Researcher: The target is an Aphididae DUF659 domain-containing protein, possibly just one domain of it.

Target sequence: MTKAARNLQSFYAKMIHLTCLAHGLHRVAEEIRSQFGNVDDLVANVKQVFRKCPYRIQTFRDEAPGLPLPPSPVITRWGTWLTAASYYCTNFETIKHVVESFYKRDAVAVKKSKQVFKLQQLQTNLIYIKSNFDCLSIAITRLQEQSILLSEGL

Starting minibinder: MSNEEFAEKFEEILQSLEDLLEEDPEAREFVEEFFDDMADRLKENGPGNGPENLAEFALEVAEEFLERYKEKKKR

Folding the sequences together gives this model.
């Protein structure tokens, strides 16, 4: 076996190991998400309030200058869900105030988001997730970055 | 435990798992069992019924699993 063939085998072995760890972390992350349905509802519904609506986007910018719009996490990247939960934890009262300023008849997303802000233990659960799982988000991000670097080295 | 202390311990566990995967071609099945066991324990010990700090609980499960793996491989 040539040196080039051995290097390719080592590279693919490392890619398989990183994929194994990433899948394992994703499995744990999905279990955590399933226990926080109210946070999942928050993340899913509030992003829709501002989607394709310049008026509500401008209201957000006026009421919360300098704050980015609520994130739209990618389904296949669980770490983006944790980042969204942290955003809502940090900016809870501001986002709640802006969403509650809209009329529920304006859109289904506004009605649903107002209902979500009434769910029991929503803010408590956001604090819990941020306090306990920031490390998991960091680990997932590092594994994704390592996988990207390895694939670029091919 | 602080968030910084937790992150350091979790990174050490991930490094240990990566080292196992490099040392033992059959370690993949044990690593998969570890994550499945952790997810099952988190499901059984969720916020309403389990330990108040799921992250520390996950570290304890990981440490127990690594010790069991090391004992198994000595034989």
């Amino acid at each position: 076996m040539t040196k080039a063939a051995r290097n390719l085998q080592s590279f693919y072995a490392k890619m398989i190991h990183l994929t194994c760890l990433a899948h394992g972390l994703h499995r744990v992350a999905e279990e955590i998400r399933s226990q926080f349905g109210n946070v999942d509802d928050l993340v899913a519904n509030v992003k829709q309030v501002f989607r394709k609506c310049p008026y509500r986007i401008q209201t957000f910018r006026d009421e919360a200058p300098g704050l980015p719009l609520p994130p739209s996490p990618v389904i296949t990247r669980w770490g983006t869900w944790l980042t969204a939960a942290s955003y809502y934890c940090t900016n809870f009262e501001t986002i709640k105030h802006v969403v509650e300023s809209f009329y529920k008849r304006d859109a289904v997303a506004v009605k649903k988001s107002k209902q979500v802000f009434k769910l029991q233990q929503l803010q408590t659960n956001l604090i819990y997730i941020k306090s306990n799982f920031d490390c998991l988000s960091i680990a997932i991000t590092r594994l994704q970055e390592q996988s990207i670097l390895l694939s670029e080295g091919l | 435990m602080s968030n910084e202390e937790f992150a350091e311990k979790f990174e050490e566990i991930l490094q240990s798992l990566e080292d196992l995967l490099e040392e033992d071609p059959e370690a993949r099945e044990f690593v998969e069992e570890f994550f499945d066991d952790m997810a099952d324990r988190l499901k059984e010990n969720g916020p309403g019924n389990g330990p108040e700090n799921l992250a520390e609980f996950a570290l304890e499960v990981a440490e127990e699993f690594l010790e069991r793996y090391k004992e198994k491989k000595k034989r």

Modeller: All structures and binding outcomes here are computed predictions, not measurements.

Researcher: The first trial is L21M, in the binder's first helix. How does it fare?

Modeller: It comes out far ahead in the prediction and becomes the baseline. The leucine lies against the target's H17 and L21, with a backbone hydrogen bond to H17. Methionine loses that bond here, but keeps both neighbours and also reaches the target's C20. Its longer, flexible chain probably fits this largely nonpolar patch better, even though binder F6, L54 and A55 shed some contacts.

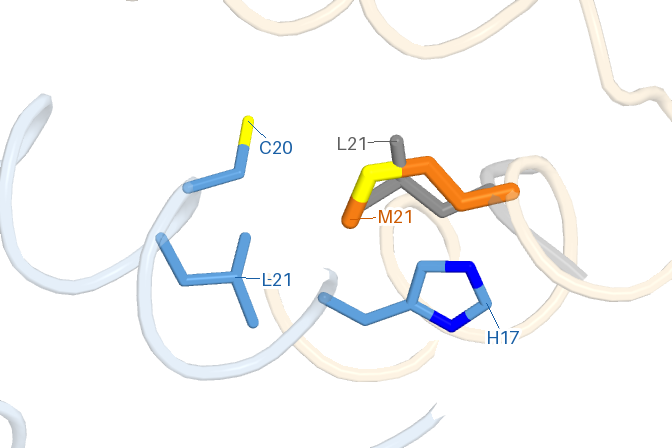
L21M beside target H17, C20 and L21, with the old side chain gray, the new one orange and target residues blue. Only one of the repeated predictions is pictured each time, with dashes for its possible hydrogen bonds; the text follows the consensus of the predictions, so the two can differ.

Researcher: What about A55M, in the third helix?

Modeller: That comes out behind in the prediction. Alanine only grazes the target's C135, whereas methionine rests against both C135 and F133. The added contact doesn't explain the setback, though the extra bulk may be awkward to accommodate.

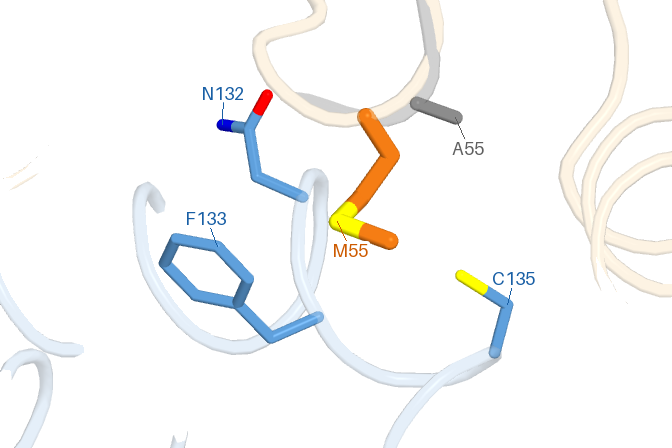
A55M with target N132, F133 and C135.

Researcher: And F10E, in the first helix?

Modeller: The prediction puts it far behind, with no reliable placement on the target. Phenylalanine sits among the target's L25, C135, L136 and A139. Glutamate would probably bury a charge in that hydrophobic cluster while giving up the ring that fills it.

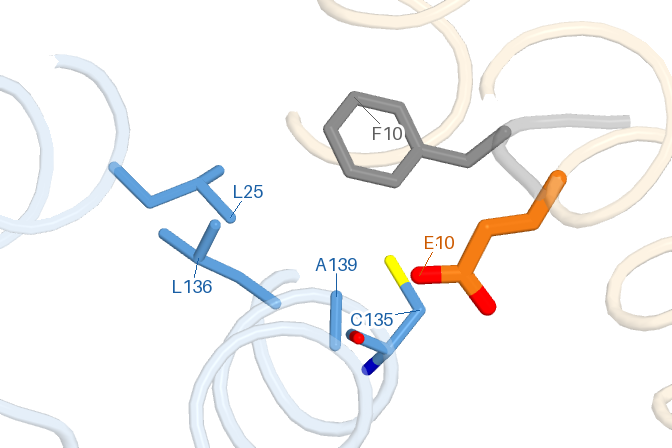
F10E with target L25, C135, L136 and A139.

Researcher: How does K43I do, in the second helix?

Modeller: It falls far behind in the prediction, and the binding pose becomes uncertain. Lysine lies along the target's E31. A flexible, positive side chain plausibly suits that acidic neighbour better than a branched hydrocarbon, but this contact hardly explains so large an effect.

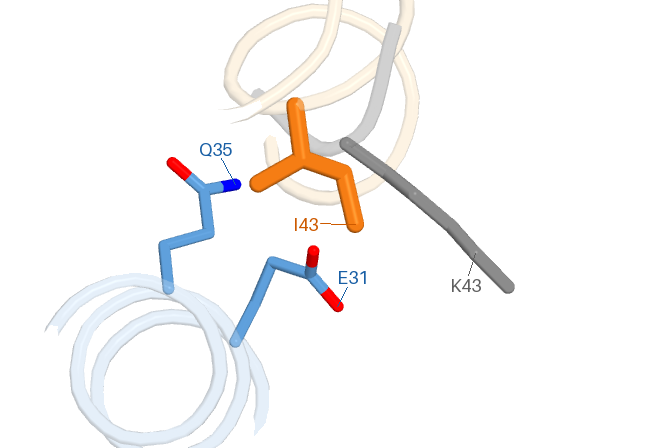
K43I, with the variant laid onto the earlier design's pose, beside target E31 and Q35.

Researcher: What happens next door, with L42K?

Modeller: This also comes out far behind, with no dependable predicted pose. Leucine's contact is a backbone hydrogen bond with the target's Q35, which lysine could in principle keep. I suspect the site needs a compact nonpolar side chain, perhaps to support the binder's own fold.

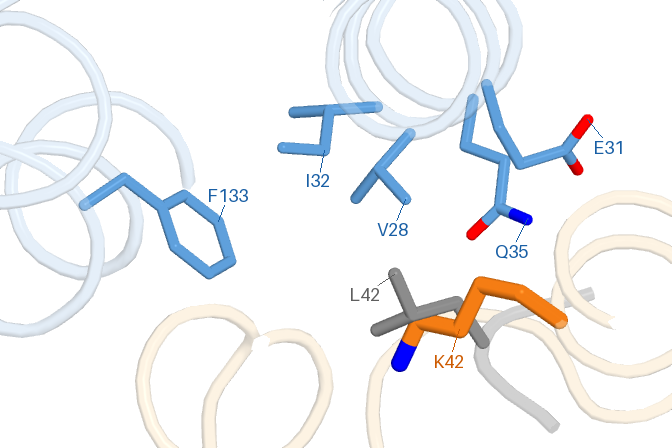
L42K with target V28, E31, I32, Q35 and F133.

Researcher: What does E22R do, in the first helix?

Modeller: It comes out about level in the prediction, so the baseline stays. Glutamate leans on the target's H17. Arginine loses that contact and brings its positive charge near the target's K14, also positive. Neither change seems to matter much here.

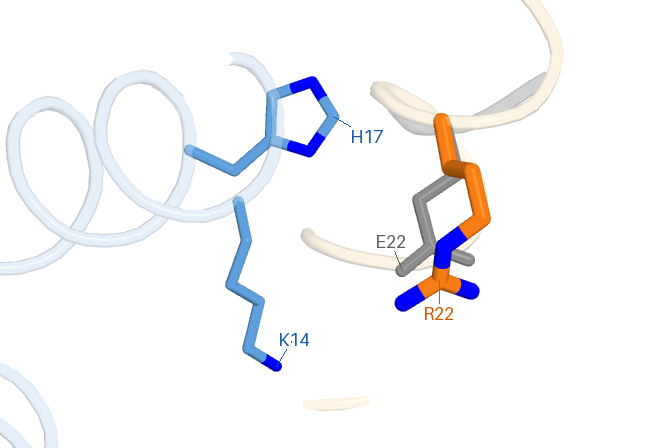
E22R with target K14 and H17.

Researcher: And A39I, in the second helix?

Modeller: This swap comes out ahead in the prediction and joins L21M in the baseline. Alanine meets only the target's R27, while isoleucine spans R27, V28 and E31. Binder L42 now touches E31 too. The larger side chain likely fills spare room between the valine and the hydrocarbon stems of the charged residues.

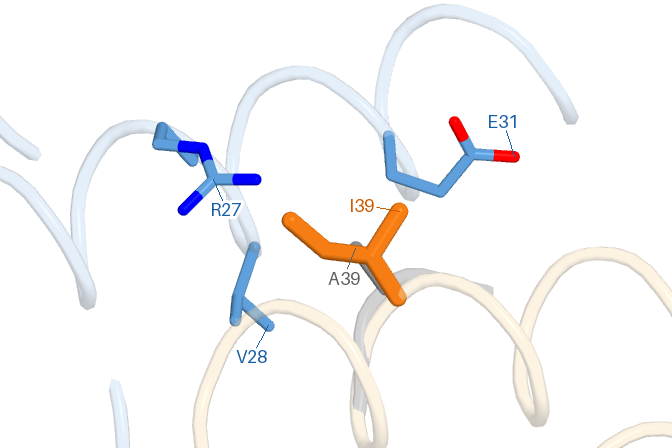
A39I with target R27, V28 and E31.

Researcher: What about D36S, a turn earlier on that helix?

Modeller: The prediction has it roughly even, and the aspartate stays. Its salt bridge with the target's R27 becomes a hydrogen bond from serine, suggesting that a neutral polar partner serves about as well.

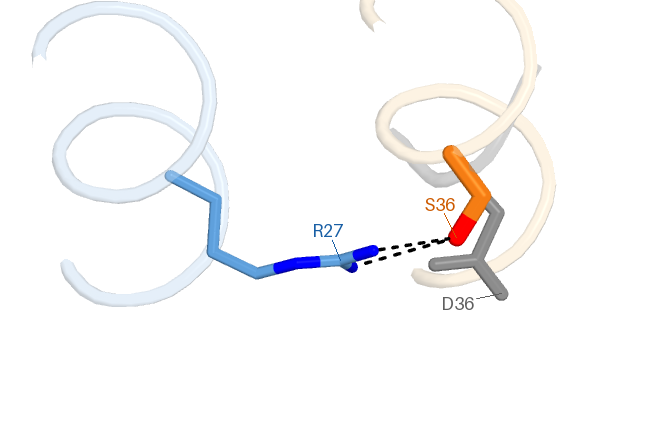
D36S with target R27.

Researcher: How does P47S fare, in the loop after the second helix?

Modeller: It ties with the baseline in the prediction and isn't kept. Proline rests on the target's Q35, while serine finds no lasting partner. Binder P51 also loses a backbone hydrogen bond with the target's Y128. These loop contacts appear dispensable.

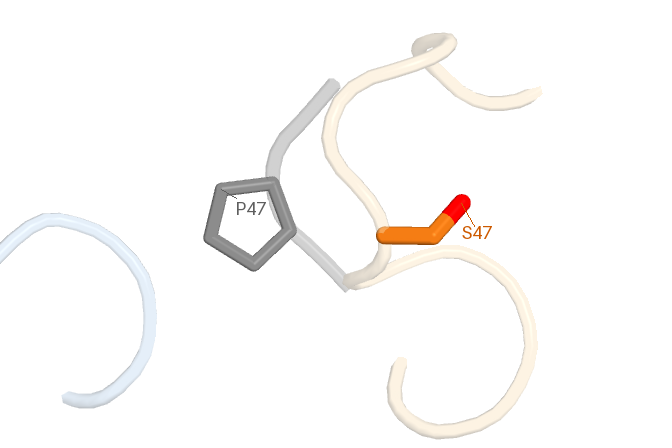
P47S, with the old binder laid onto the new pose and no target residue close enough to draw.

Researcher: And R28K, in the second helix?

Modeller: There is little predicted difference, so arginine remains. Both side chains lie against the target's I16 and C20, presumably through their hydrocarbon stems. Elsewhere, binder N53 gains a backbone hydrogen bond with the target's N132, and binder E18 loses its salt bridge with the target's K14.

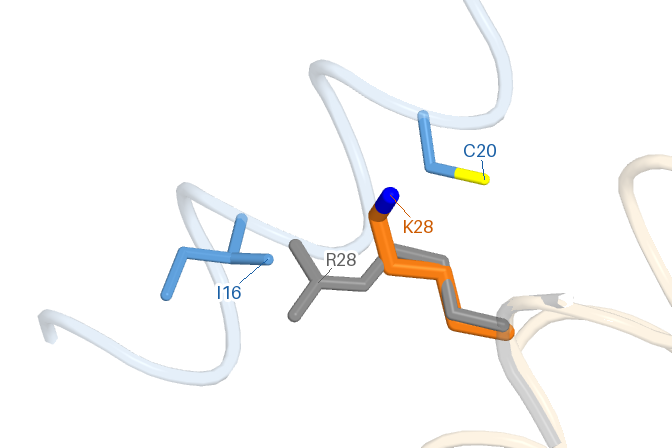
R28K with target I16 and C20.

Researcher: What if that position takes R28Y?

Modeller: It too comes out level in the prediction and is set aside. Tyrosine keeps the target's C20 but loses I16, while binder E32 gains a salt bridge with the target's R27. Position 28 seems to accept different large side chains, charged or not.

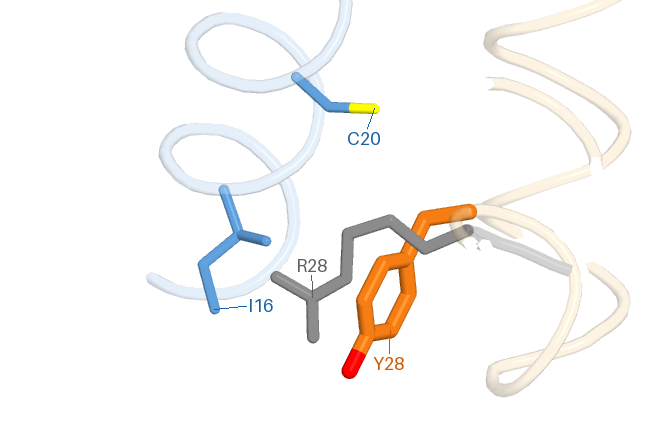
R28Y with target I16 and C20.

Researcher: Back at position 42, how does L42Y do?

Modeller: It lands far behind in the prediction. Leucine touches the target's E31 and has its backbone hydrogen bond with Q35. Tyrosine loses the bond but contacts E31, I32, Q35 and F133. Contacts shift elsewhere too: binder A7 gains the target's I138, for instance, while binder E22 loses the target's H17. The ring may be nudging the binder out of place. Like lysine, it is longer and more polar than leucine, which may be what this site rejects.

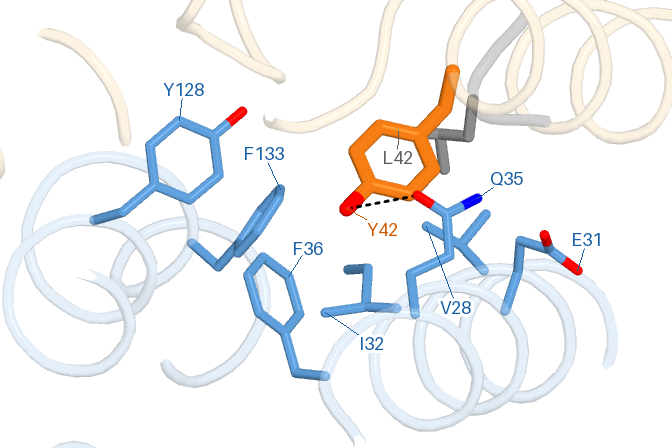
L42Y with target V28, E31, I32, Q35, F36, Y128 and F133.

Researcher: The next trial combines E11N and E18A in the first helix with P47V in the loop. What happens?

Modeller: Together they come out behind in the prediction. E11 has a salt bridge with the target's R142 and lies against A139, but asparagine only brushes them. Alanine at 18 gives up the salt bridge with the target's K14, barely reaching H17, L18 and L21. Valine keeps proline's contact with the target's Q35, adds F36 and F133, and forms backbone hydrogen bonds with Q35 and Y128.

Elsewhere, new polar links appear, including a salt bridge from binder D19 to the target's K14, but binder F10, L14 and M21 lose the target's C135, L25 and L21, respectively. Looser packing along the first helix may outweigh the gains, though no single swap can be blamed.

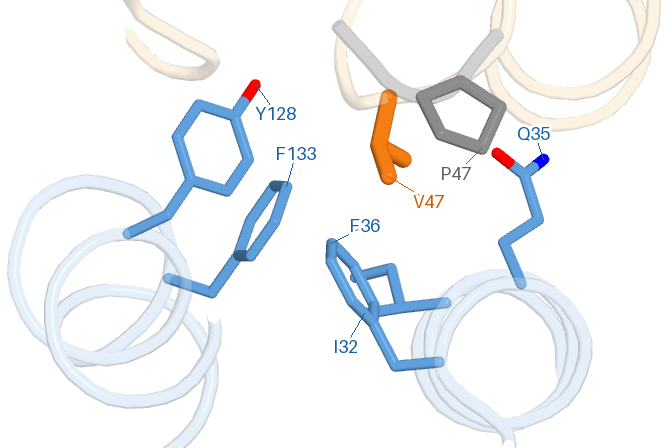
P47V, with the old binder laid onto the new pose, beside target I32, Q35, F36, Y128 and F133.

Researcher: What about F35D, in the second helix?

Modeller: It trails far behind in the prediction, without a trustworthy pose. Phenylalanine covers the target's L21, G24 and L25, where glycine's lack of a side chain leaves room for a ring. A short, charged aspartate probably can't fill that space or shed its water cheaply.

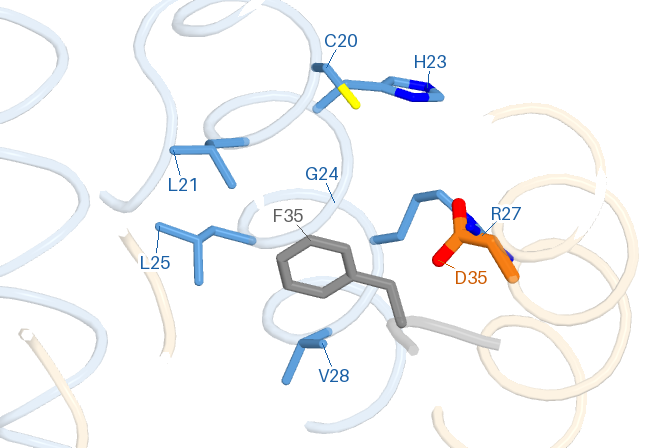
F35D, with the variant laid onto the earlier design's pose, beside target C20, L21, H23, G24, L25, R27 and V28.

Researcher: And E52I, in the loop before the third helix?

Modeller: The prediction comes out about even, leaving the baseline as it is. Glutamate and isoleucine both just skim the target's N132, so this side chain probably contributes little directly. Binder P51 again loses its backbone hydrogen bond with the target's Y128.

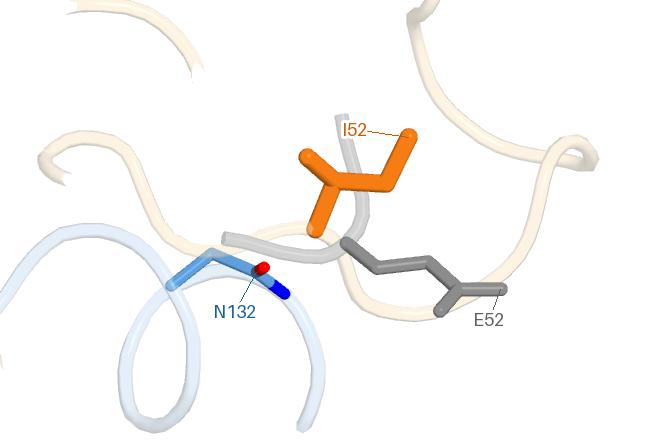
E52I with target N132.

Researcher: How do A7N in the first helix, E52K in the loop and K74A in the third helix fare together?

Modeller: They come out ahead in the prediction, and all are carried forward. Alanine at 7 hardly reaches the target's C135. Asparagine hydrogen-bonds to D134 and the backbone of C135, and nestles against C135 and I138. Lysine at 52 only skims the target's Y128 and N132, and position 74 has no lasting target contact before or after.

Binder N53 now rests on the target's N132, while binder L54 gains the target's V28 and a backbone-to-backbone hydrogen bond with N132. Binder F10 loses the target's L136, and binder P51 its bond with the target's Y128. Asparagine's hydrogen bonds are a plausible source of the gain, but no trial separates these swaps.

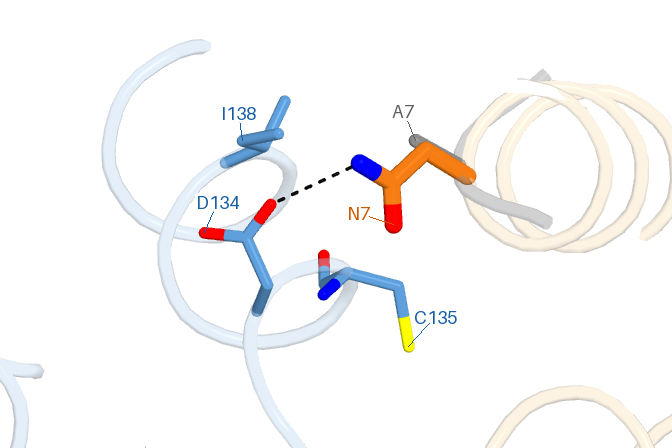
A7N with target D134, C135 and I138.

Researcher: Which design is best overall?

Modeller: This one, carrying A7N, L21M, A39I, E52K and K74A. It comes out far ahead of the start in the prediction, with a confidently modelled interface.

Final sequence: MSNEEFNEKFEEILQSLEDLMEEDPEAREFVEEFFDDMIDRLKENGPGNGPKNLAEFALEVAEEFLERYKEKKAR

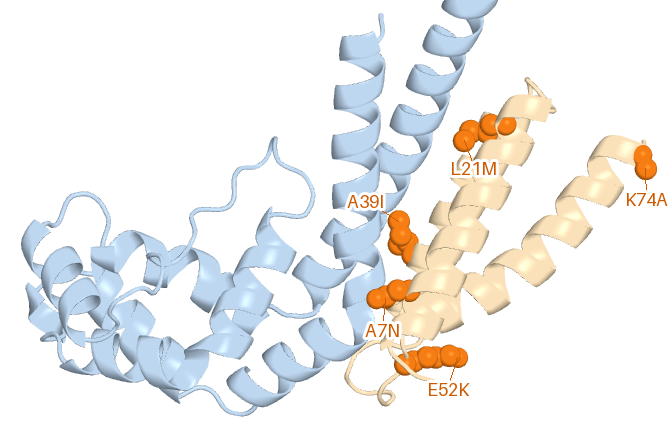
The whole final complex, with the target pale blue, the binder pale orange and side chains that differ from the start as orange spheres.

Researcher: So what does this target want from a binder?

Modeller: The predictions favor hydrophobic coverage of the target helix bearing C20, L21, G24, L25 and V28, and of the neighbouring patch around C135. On the binder, that means aromatic rings at 10 and 35, flexible methionine at 21 and isoleucine at 39, supported by L14, L17, V31 and L54. They also favor keeping leucine at 42 and lysine at 43.

Around that core, the best design pairs binder N7 with target D134 and binder E11 with target R142, though both positions were changed only alongside others. Binder positions 22, 28, 36, 47 and 52 tolerate the single swaps tried.

The predictions argue against acidic residues at 10 or 35, lysine or tyrosine at 42, isoleucine at 43 and methionine at 55. As L42Y and A55M show, touching more of the target does not by itself improve predicted binding.